Student: The target is a Roadblock/LAMTOR2 domain-containing protein from a candidate division TA06 bacterium, possibly just one domain of it: MINYEEKLNKLLDKISGSVLVSIVGTDGMGLAHVKKDDSIDIEKMDADVTSIILNSDKVAKSRDKGNLMEMFFTTGYSTYIIIPINELYFVYLIVEGENQNLGLARYELHKTVVEIEESLK

The starting design is a 63-residue minibinder: MSKEKLRRDFSEGLENNGDIDPEMLKYFLEGYGYTEEQIEKVKEKIKDAKNLDEIIEIILEYR

Computed backbone of the complex, before any changes:
């Protein structure tokens, strides 16, 4: 039995600047999340990120050069890291602040995916 | 990137017992723009390092 929120809390504790992590179905429905800012509208955020990854997945498939494995983009204050888990679920992480090691954030997020993917079939 | 910031960031990626997961090292160095060749050199040299300070010096040497 996996406690998703416990795993996500541990993930955020390891990543300086992390503000939100969420496991979401490809239908846009959130499974579990941890946020450090109560002002975040999690349902809207989950839906918006779902739209982004679904379109990115289409691009990857149209090229027939392999499936989407990860994507990330940076705004003025935030970096979003988005990783597919399987055909039904994905996870995303938002990191804020200057001078954050995004490589470490990617590592921890991928490690978490490995730990939870079997339970999300 | 200052040496102190590098040391702090690297320490955050260590296992609870202080061990270095090779996969962590790969992602960490990629996050600072190291090439695959540079990463392999760091991995090899780190085997002989005795403490965190030596590890940080090795990382900086192959930048």
């Amino acid at each position: 039995m996996i406690n998703y929120e416990e795993k996500l809390n541990k993930l955020l504790d390891k990543i300086s600047g992390s503000v939100l992590v969420s496991i979401v179905g490809t239908d846009g429905m959130g499974l579990a999340h941890v946020k450090k800012d109560d002002s975040i509208d999690i349902e809207k955020m989950d839906a918006d990120v779902t739209s982004i990854i679904l379109n990115s997945d289409k691009v990857a498939k149209s090229r027939d050069k392999g499936n989407l494995m990860e994507m990330f983009f940076t705004t003025g204050y935030s970096t979003y890291i988005i990783i597919p888990i399987n055909e039904l679920y994905f996870v995303y992480l938002i990191v804020e602040g200057e001078n954050q090691n995004l490589g470490l954030a990617r590592y921890e997020l991928h490690k978490t995916v490995v730990e939870i993917e079997e339970s999300l079939k | 990137m200052s040496k102190e910031k590098l040391r702090r960031d690297f320490s955050e990626g260590l296992e609870n017992n202080g061990d270095i997961d090779p996969e962590m090292l790969k992602y960490f160095l990629e996050g600072y723009g190291y090439t695959e060749e540079q990463i392999e050199k760091v991995k090899e040299k780190i085997k002989d390092a005795k403490n965190l300070d030596e590890i940080i010096e090795i990382i900086l040497e192959y930048r």

Which part of the target is the site?

Tutor: It takes in the target's helical residues K14, G103, L104, R106, Y107, E108, H110 and K111, and its loop residues I15, S16, N99, Q100 and N101. Every structure and binding outcome we discuss is a computational prediction, not a measurement.

Student: Each design changes the binder that is best so far, the incumbent. What does I59V do, in helix 4?

Tutor: The starting design has no reliably predicted position on the target, so I59 has no contacts to assign. With valine, the modelled interaction gets much stronger, and this design becomes the incumbent. V59 makes no lasting contact with the target, so contacts don't explain the gain. Removing one carbon may help the binder's own helices fit together.

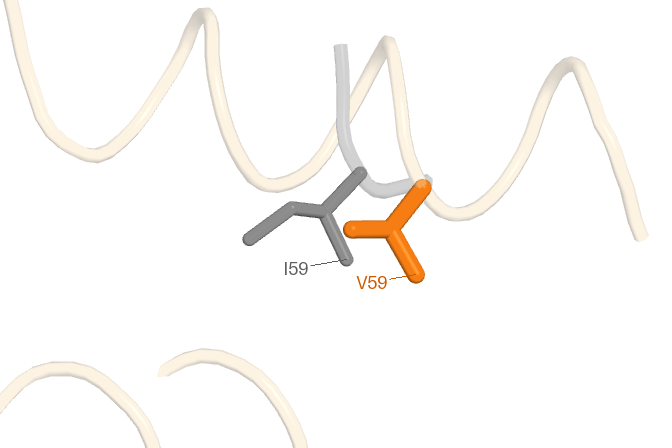
Close-up of I59V, with the old side chain gray and the new one orange; target residues, blue in these views, are too distant to be drawn. Here and below, any dashes link polar atoms that lie close in one sampled model; a bond that most other predictions lack is treated as absent in the text.

Student: And F28W, in helix 2, where the phenylalanine rests against the target's G103 and L104?

Tutor: It underperforms badly in silico. W28 keeps G103 and hydrogen-bonds to the target's N101, but loses L104. The backbone of binder Y27 gains a hydrogen bond to target R106, while binder E23 leaves target Y107. The larger ring probably shifts the helix out of its fit.

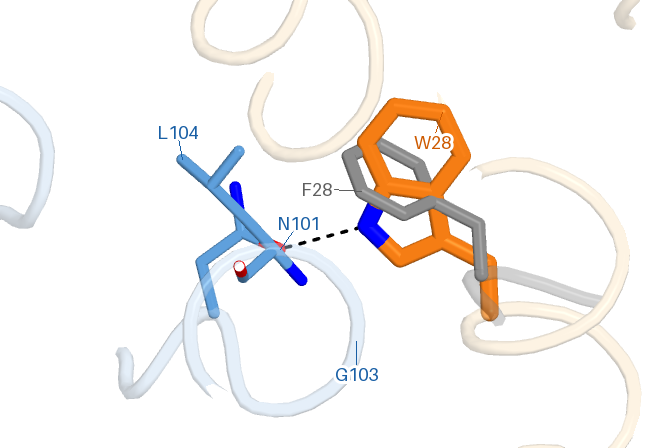
F28W beside target residues N101, G103 and L104.

Student: The binder's loop residue D21 lies against target Y107 and hydrogen-bonds to it. How does D21N fare?

Tutor: The modelled interaction gets weaker. N21 only grazes Y107. Although the two side chains have similar shapes, a charged carboxylate is likely the better acceptor for the tyrosine hydroxyl.

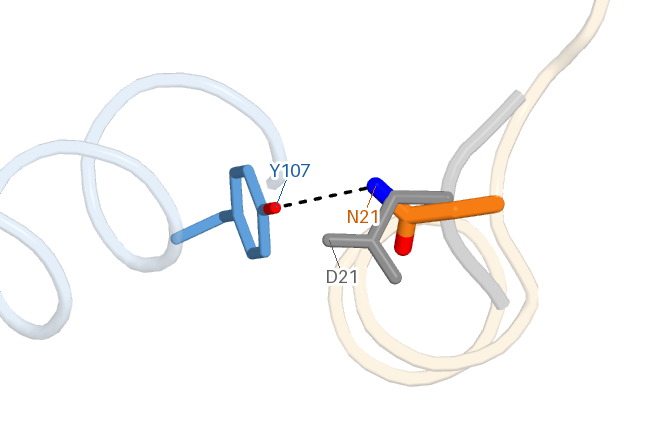
D21N with the target's Y107.

Student: What about S11Q? That serine in helix 1 has no regular contact with the target.

Tutor: This design outperforms the incumbent in silico and replaces it, carrying I59V and S11Q forward. Q11 also stays clear of the target. However, binder N16 now touches target K14 and hydrogen-bonds to its backbone, and binder N17 gains a hydrogen bond to target E108. Glutamine favors helices more than serine does, so it may steady the segment presenting those asparagines.

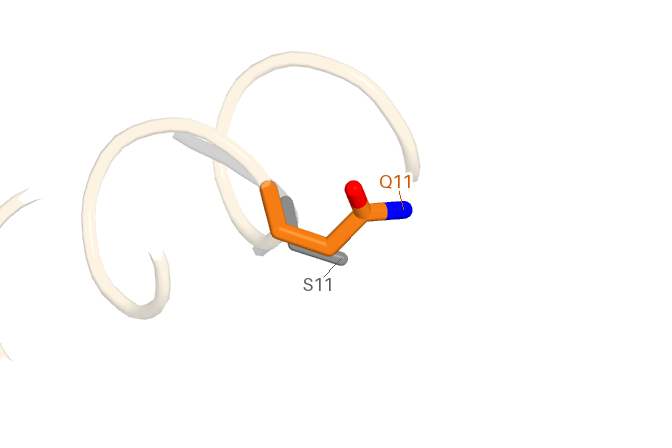
Close-up of S11Q, with no target residue near enough to draw.

Student: Back at F28, against the target's G103 and L104, what happens with F28Q?

Tutor: It underperforms in silico. Q28 still touches G103 and forms hydrogen bonds to the target's N101 and the backbone of L104, but the nonpolar contact with L104 goes. As with tryptophan, new hydrogen bonds apparently cannot make up for that loss.

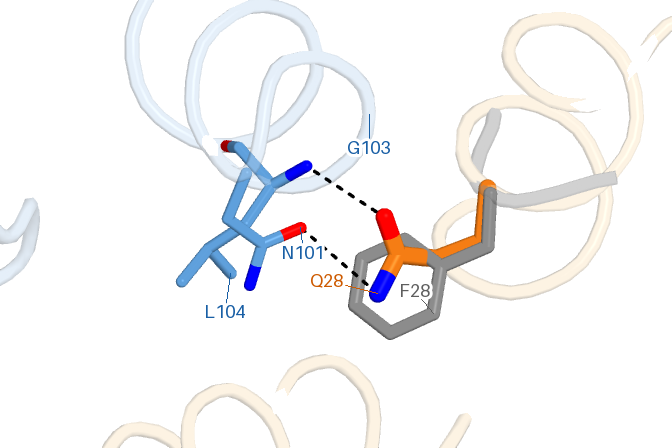
F28Q among the target's N101, G103 and L104.

Student: In helix 1, D9 sits against target N101 and hydrogen-bonds to it through its own backbone. What does D9A do?

Tutor: It makes the modelled interaction weaker. A9 keeps the backbone bond but loses the close fit against N101. Hydrogen bonds also vanish between binder K5 and the backbone of target Q100, and between binder R8 and target N99. The aspartate may help organize this positively charged stretch of helix.

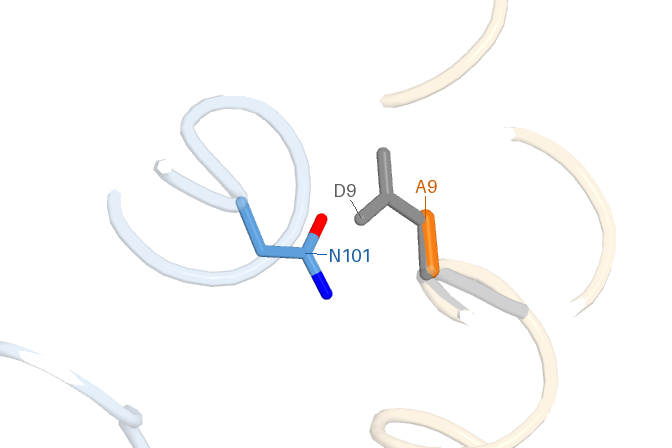
D9A next to target residue N101.

Student: E30, in helix 2, forms a salt bridge with the target's R106. And E30P?

Tutor: The modelled interaction becomes far weaker. P30 has no lasting target contact, and binder E23 comes away from target Y107. Proline removes the charge and also lacks the backbone NH a helix relies on, so the lost bridge, a distorted helix or both could be responsible.

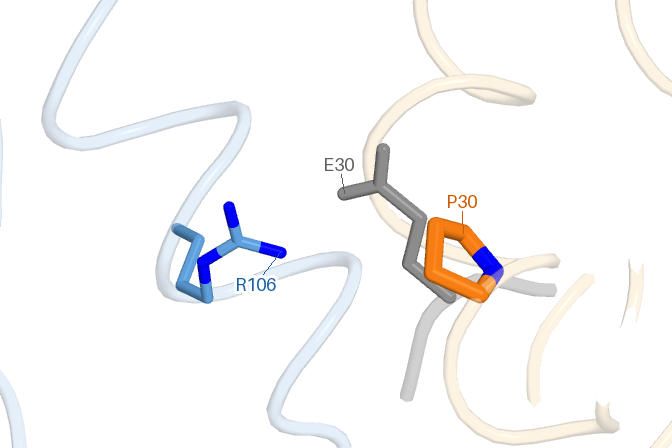
E30P with the target's R106.

Student: Y27, also in helix 2, nestles among the target's G103, R106, Y107 and H110. How does Y27W compare?

Tutor: It underperforms by a wide margin in silico. W27 touches the same residues, so the contacts alone don't explain this. Perhaps the space suits tyrosine's shape closely and accommodates a double ring poorly.

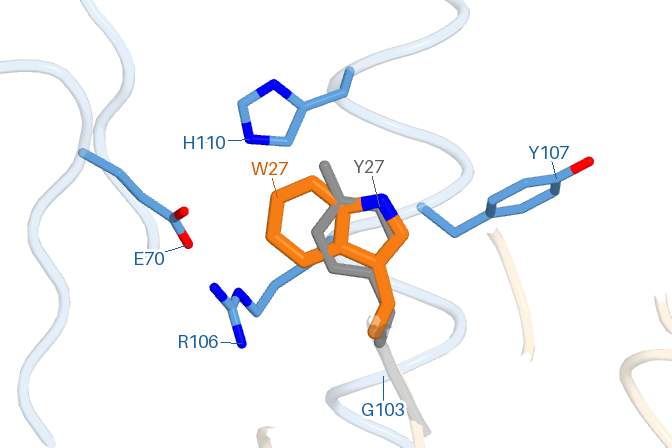
Y27W with target residues E70, G103, R106, Y107 and H110.

Student: E12, in helix 1, hydrogen-bonds to the target's N101 and to both the side chain and backbone of S16, and touches L104. What follows from E12N?

Tutor: A much weaker modelled interaction. N12 retains only the L104 contact. Binder K5 and R8 lose their hydrogen bonds to target Q100 and N99, though K5 now leans on N99. Asparagine is shorter and neutral, and probably cannot reach and accept the bonds that glutamate does.

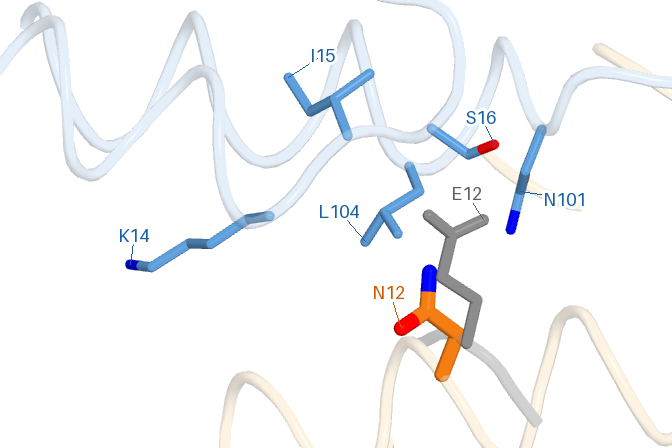
E12N with the target's K14, I15, S16, N101 and L104.

Student: Suppose the tyrosine among the target's G103, R106, Y107 and H110 becomes glutamine, Y27Q?

Tutor: In silico, that design underperforms heavily. Q27 stays against G103, R106 and Y107 and adds a hydrogen bond to R106, but loses H110. Together with the tryptophan result, this suggests the position needs an aromatic side chain of about tyrosine's size.

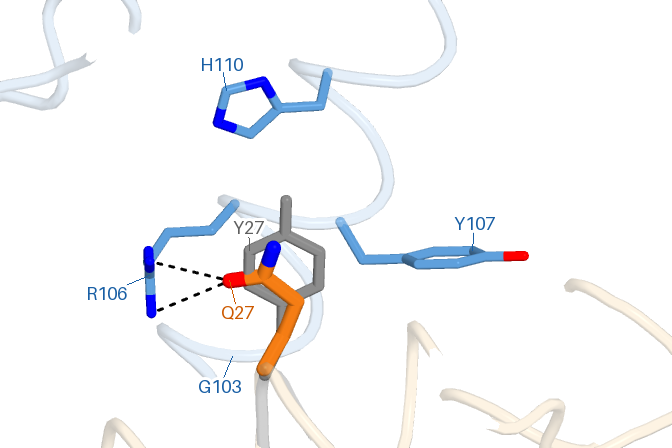
Y27Q with the target's G103, R106, Y107 and H110.

Student: M24, in helix 2, lies against target Y107. What does M24A give?

Tutor: The modelled interaction gets considerably weaker. A24 still touches Y107, so no lost partner accounts for it. A methyl group presumably covers much less of the ring than methionine does, and may leave a gap within the binder too.

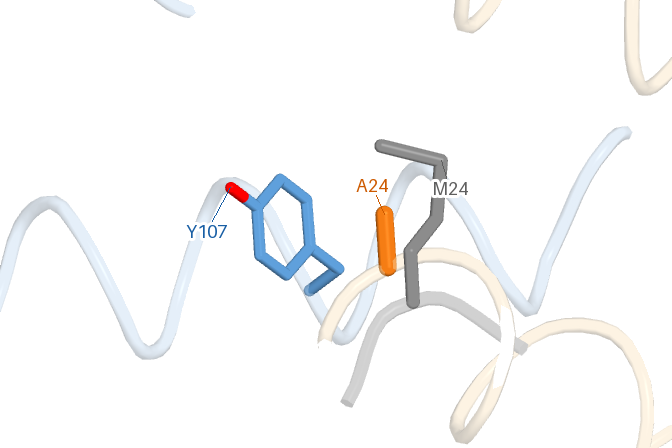
M24A beside the target's Y107.

Student: How about F28L, at the phenylalanine touching target G103 and L104?

Tutor: The modelled interaction is essentially unchanged, and the incumbent stays. L28 gives up G103 but keeps L104, which binder M24 now touches as well. Both replacements that lose the nonpolar contact with L104 do worse, so a moderately sized hydrophobic side chain seems to matter more than aromaticity.

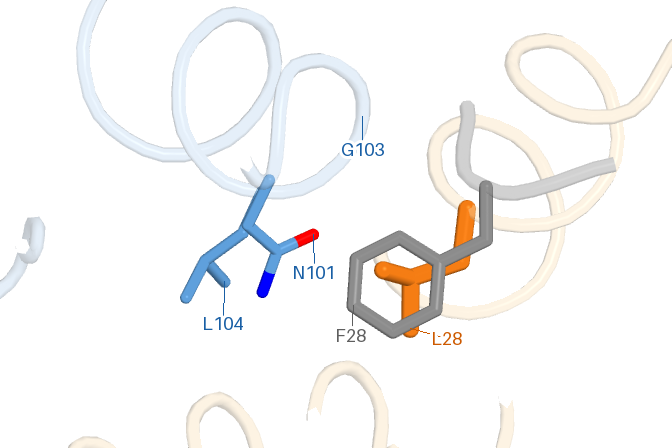
F28L with target residues N101, G103 and L104.

Student: And D9H, replacing the aspartate that touches target N101 and bonds to it through the backbone?

Tutor: It underperforms sharply in silico. H9 preserves both kinds of contact, yet binder K5 loses its bond to the backbone of target Q100, and binder E30 ends up near the like-charged target E70. Alanine also loses the K5 bond, so aspartate's role may be to position its neighbors.

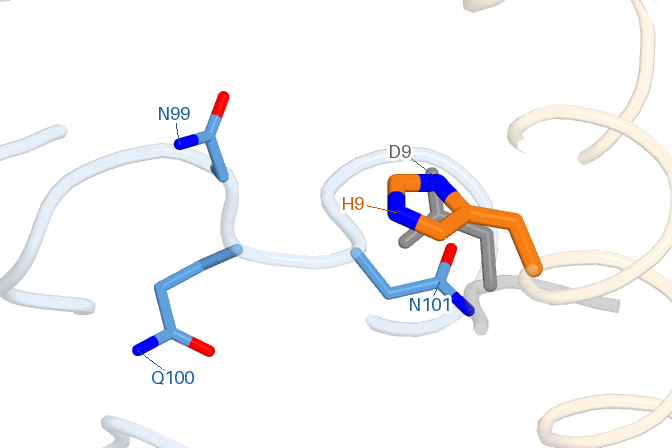
D9H near the target's N99, Q100 and N101.

Student: R8, in helix 1, rests on target N99 and hydrogen-bonds to it. What is the effect of R8T?

Tutor: The design performs about as well as the incumbent in silico and is not adopted. T8 no longer holds on to the target, so the N99 contact looks dispensable. Its loss is therefore unlikely to be the main problem in D9A or E12N.

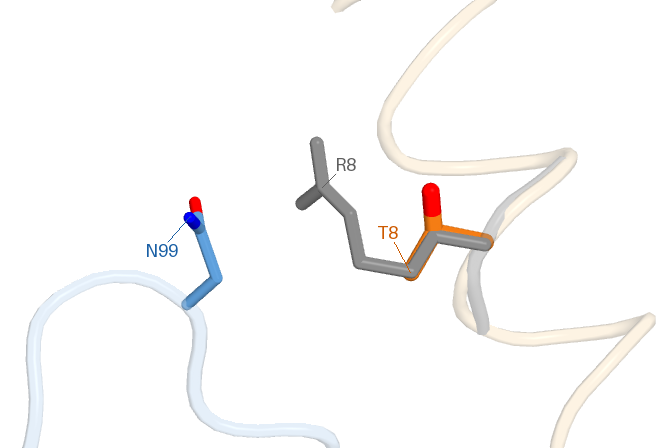
R8T with target residue N99.

Student: N17, in helix 1, hydrogen-bonds to the target's E108 and K111. Does N17D make a difference?

Tutor: The modelled interaction holds about level, so N17 stays. D17 forms a salt bridge with K111 and a hydrogen bond to target Y107, but sits near the negative E108, which now bonds to binder N16. Attraction and repulsion plausibly cancel.

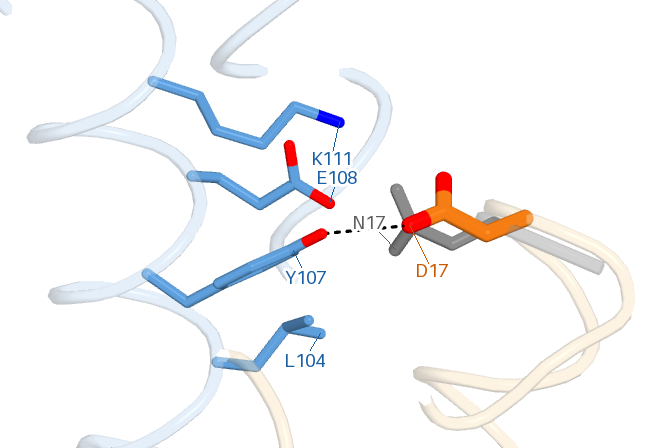
N17D with the target's L104, Y107, E108 and K111.

Student: What about D19K, at a loop residue with no consistent target contact?

Tutor: Here the modelled interaction gets weaker. K19 stays off the target too. Binder M24 gains a contact with target L104, but binder N16 lets go of target K14, and binder N17 loses its bond to target E108. Those are the contacts that arrive with S11Q, so reversing the charge may unsettle the neighboring end of helix 1.

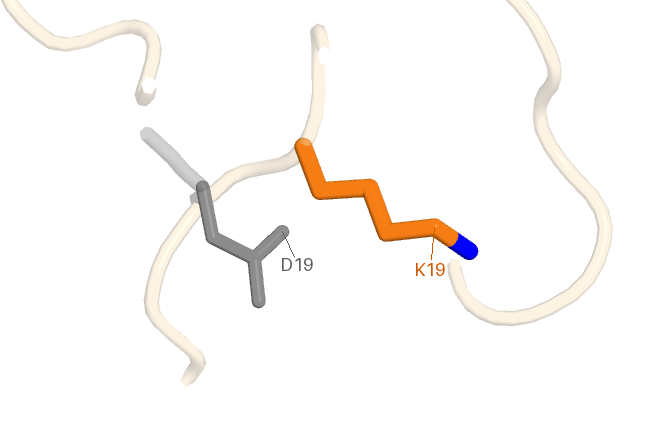
Close-up of D19K, with no target residue within drawing range.

Student: E57, in helix 4, has no persistent partner on the target. How does E57D do?

Tutor: It roughly matches the incumbent in silico, without displacing it. D57 has no partner there either, and a shorter side chain of the same charge probably alters little.

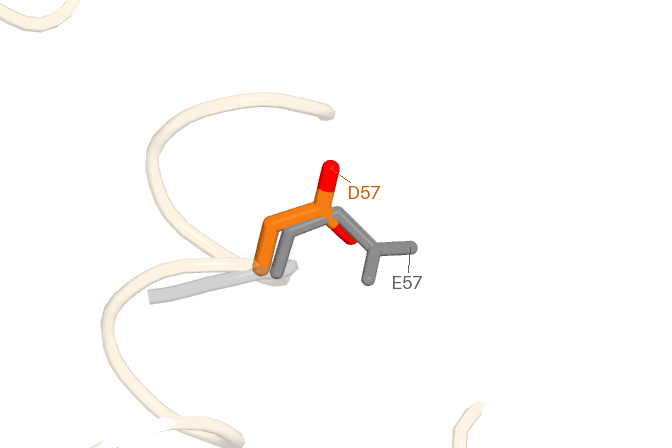
Close-up of E57D, with no target residue close enough to show.

Student: E23, in helix 2, leans against target Y107. And E23N?

Tutor: The modelled interaction is about the same, and E23 is kept. N23 merely brushes Y107, so this contact seems peripheral. Its disappearance in F28W and E30P is more likely a symptom than a cause.

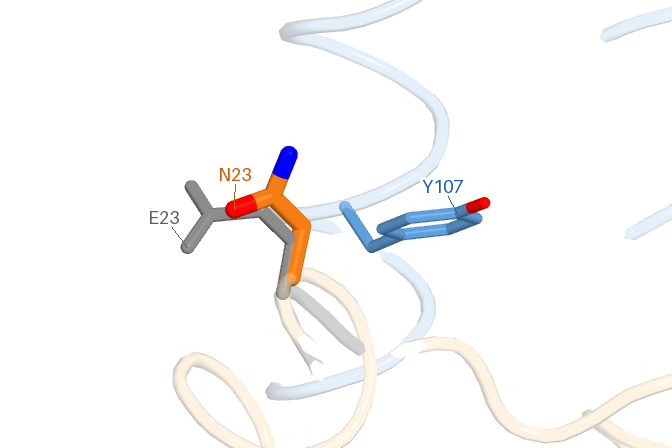
E23N alongside the target's Y107.

Student: E37, in helix 3, doesn't reliably touch the target. What happens with E37K?

Tutor: There is no appreciable difference in silico, and the incumbent remains. K37 doesn't engage the target either, and the charge here appears to matter little.

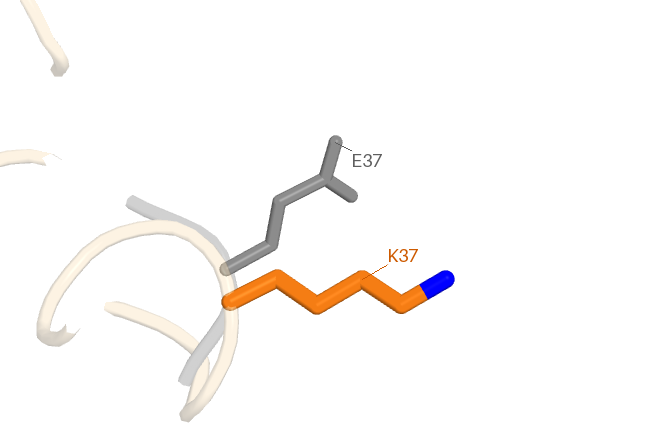
Close-up of E37K, with no target residue near enough to appear.

Student: Which design is best overall?

Tutor: The one with I59V and S11Q. It far outperforms the start in silico and has a confidently predicted interface, although neither changed residue is a steady part of it. Its sequence is: MSKEKLRRDFQEGLENNGDIDPEMLKYFLEGYGYTEEQIEKVKEKIKDAKNLDEIIEIVLEYR

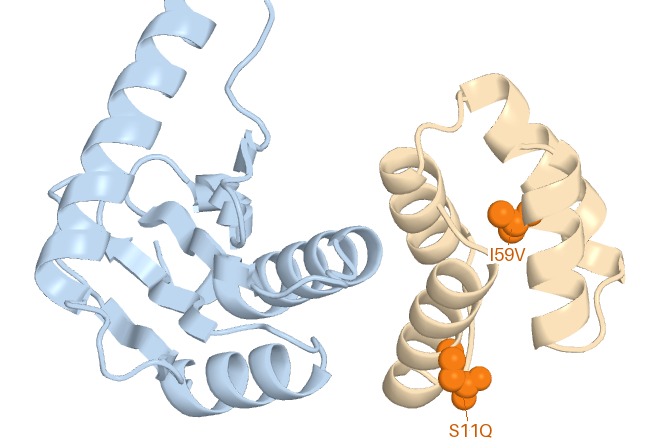
The final complex, with the target pale blue, the binder pale orange and the side chains that differ from the start as orange spheres.

Student: So what does this target want from a binder?

Tutor: The predictions favor a nonpolar patch on binder helix 2. That means tyrosine at 27 among the target's G103, R106, Y107 and H110, a long side chain such as methionine at 24 against target Y107, and phenylalanine or leucine at 28 against target L104.

Around that patch they favor acidic residues: binder E12 reaching target S16 and N101, D9 beside target N101, D21 bonding to target Y107, and probably E30 pairing with target R106. Binder position 17 accepts asparagine or aspartate, while 8, 23, 37 and 57 tolerate the replacements tried. Away from the interface, V59, Q11 and D19 seem to help indirectly.

What the predictions disfavor is tryptophan or glutamine at 27 or 28, alanine at 24, proline at 30, lysine at 19, and giving up the carboxylates at 9, 12 and 21. An extra hydrogen bond does not appear to compensate for a poorer nonpolar fit.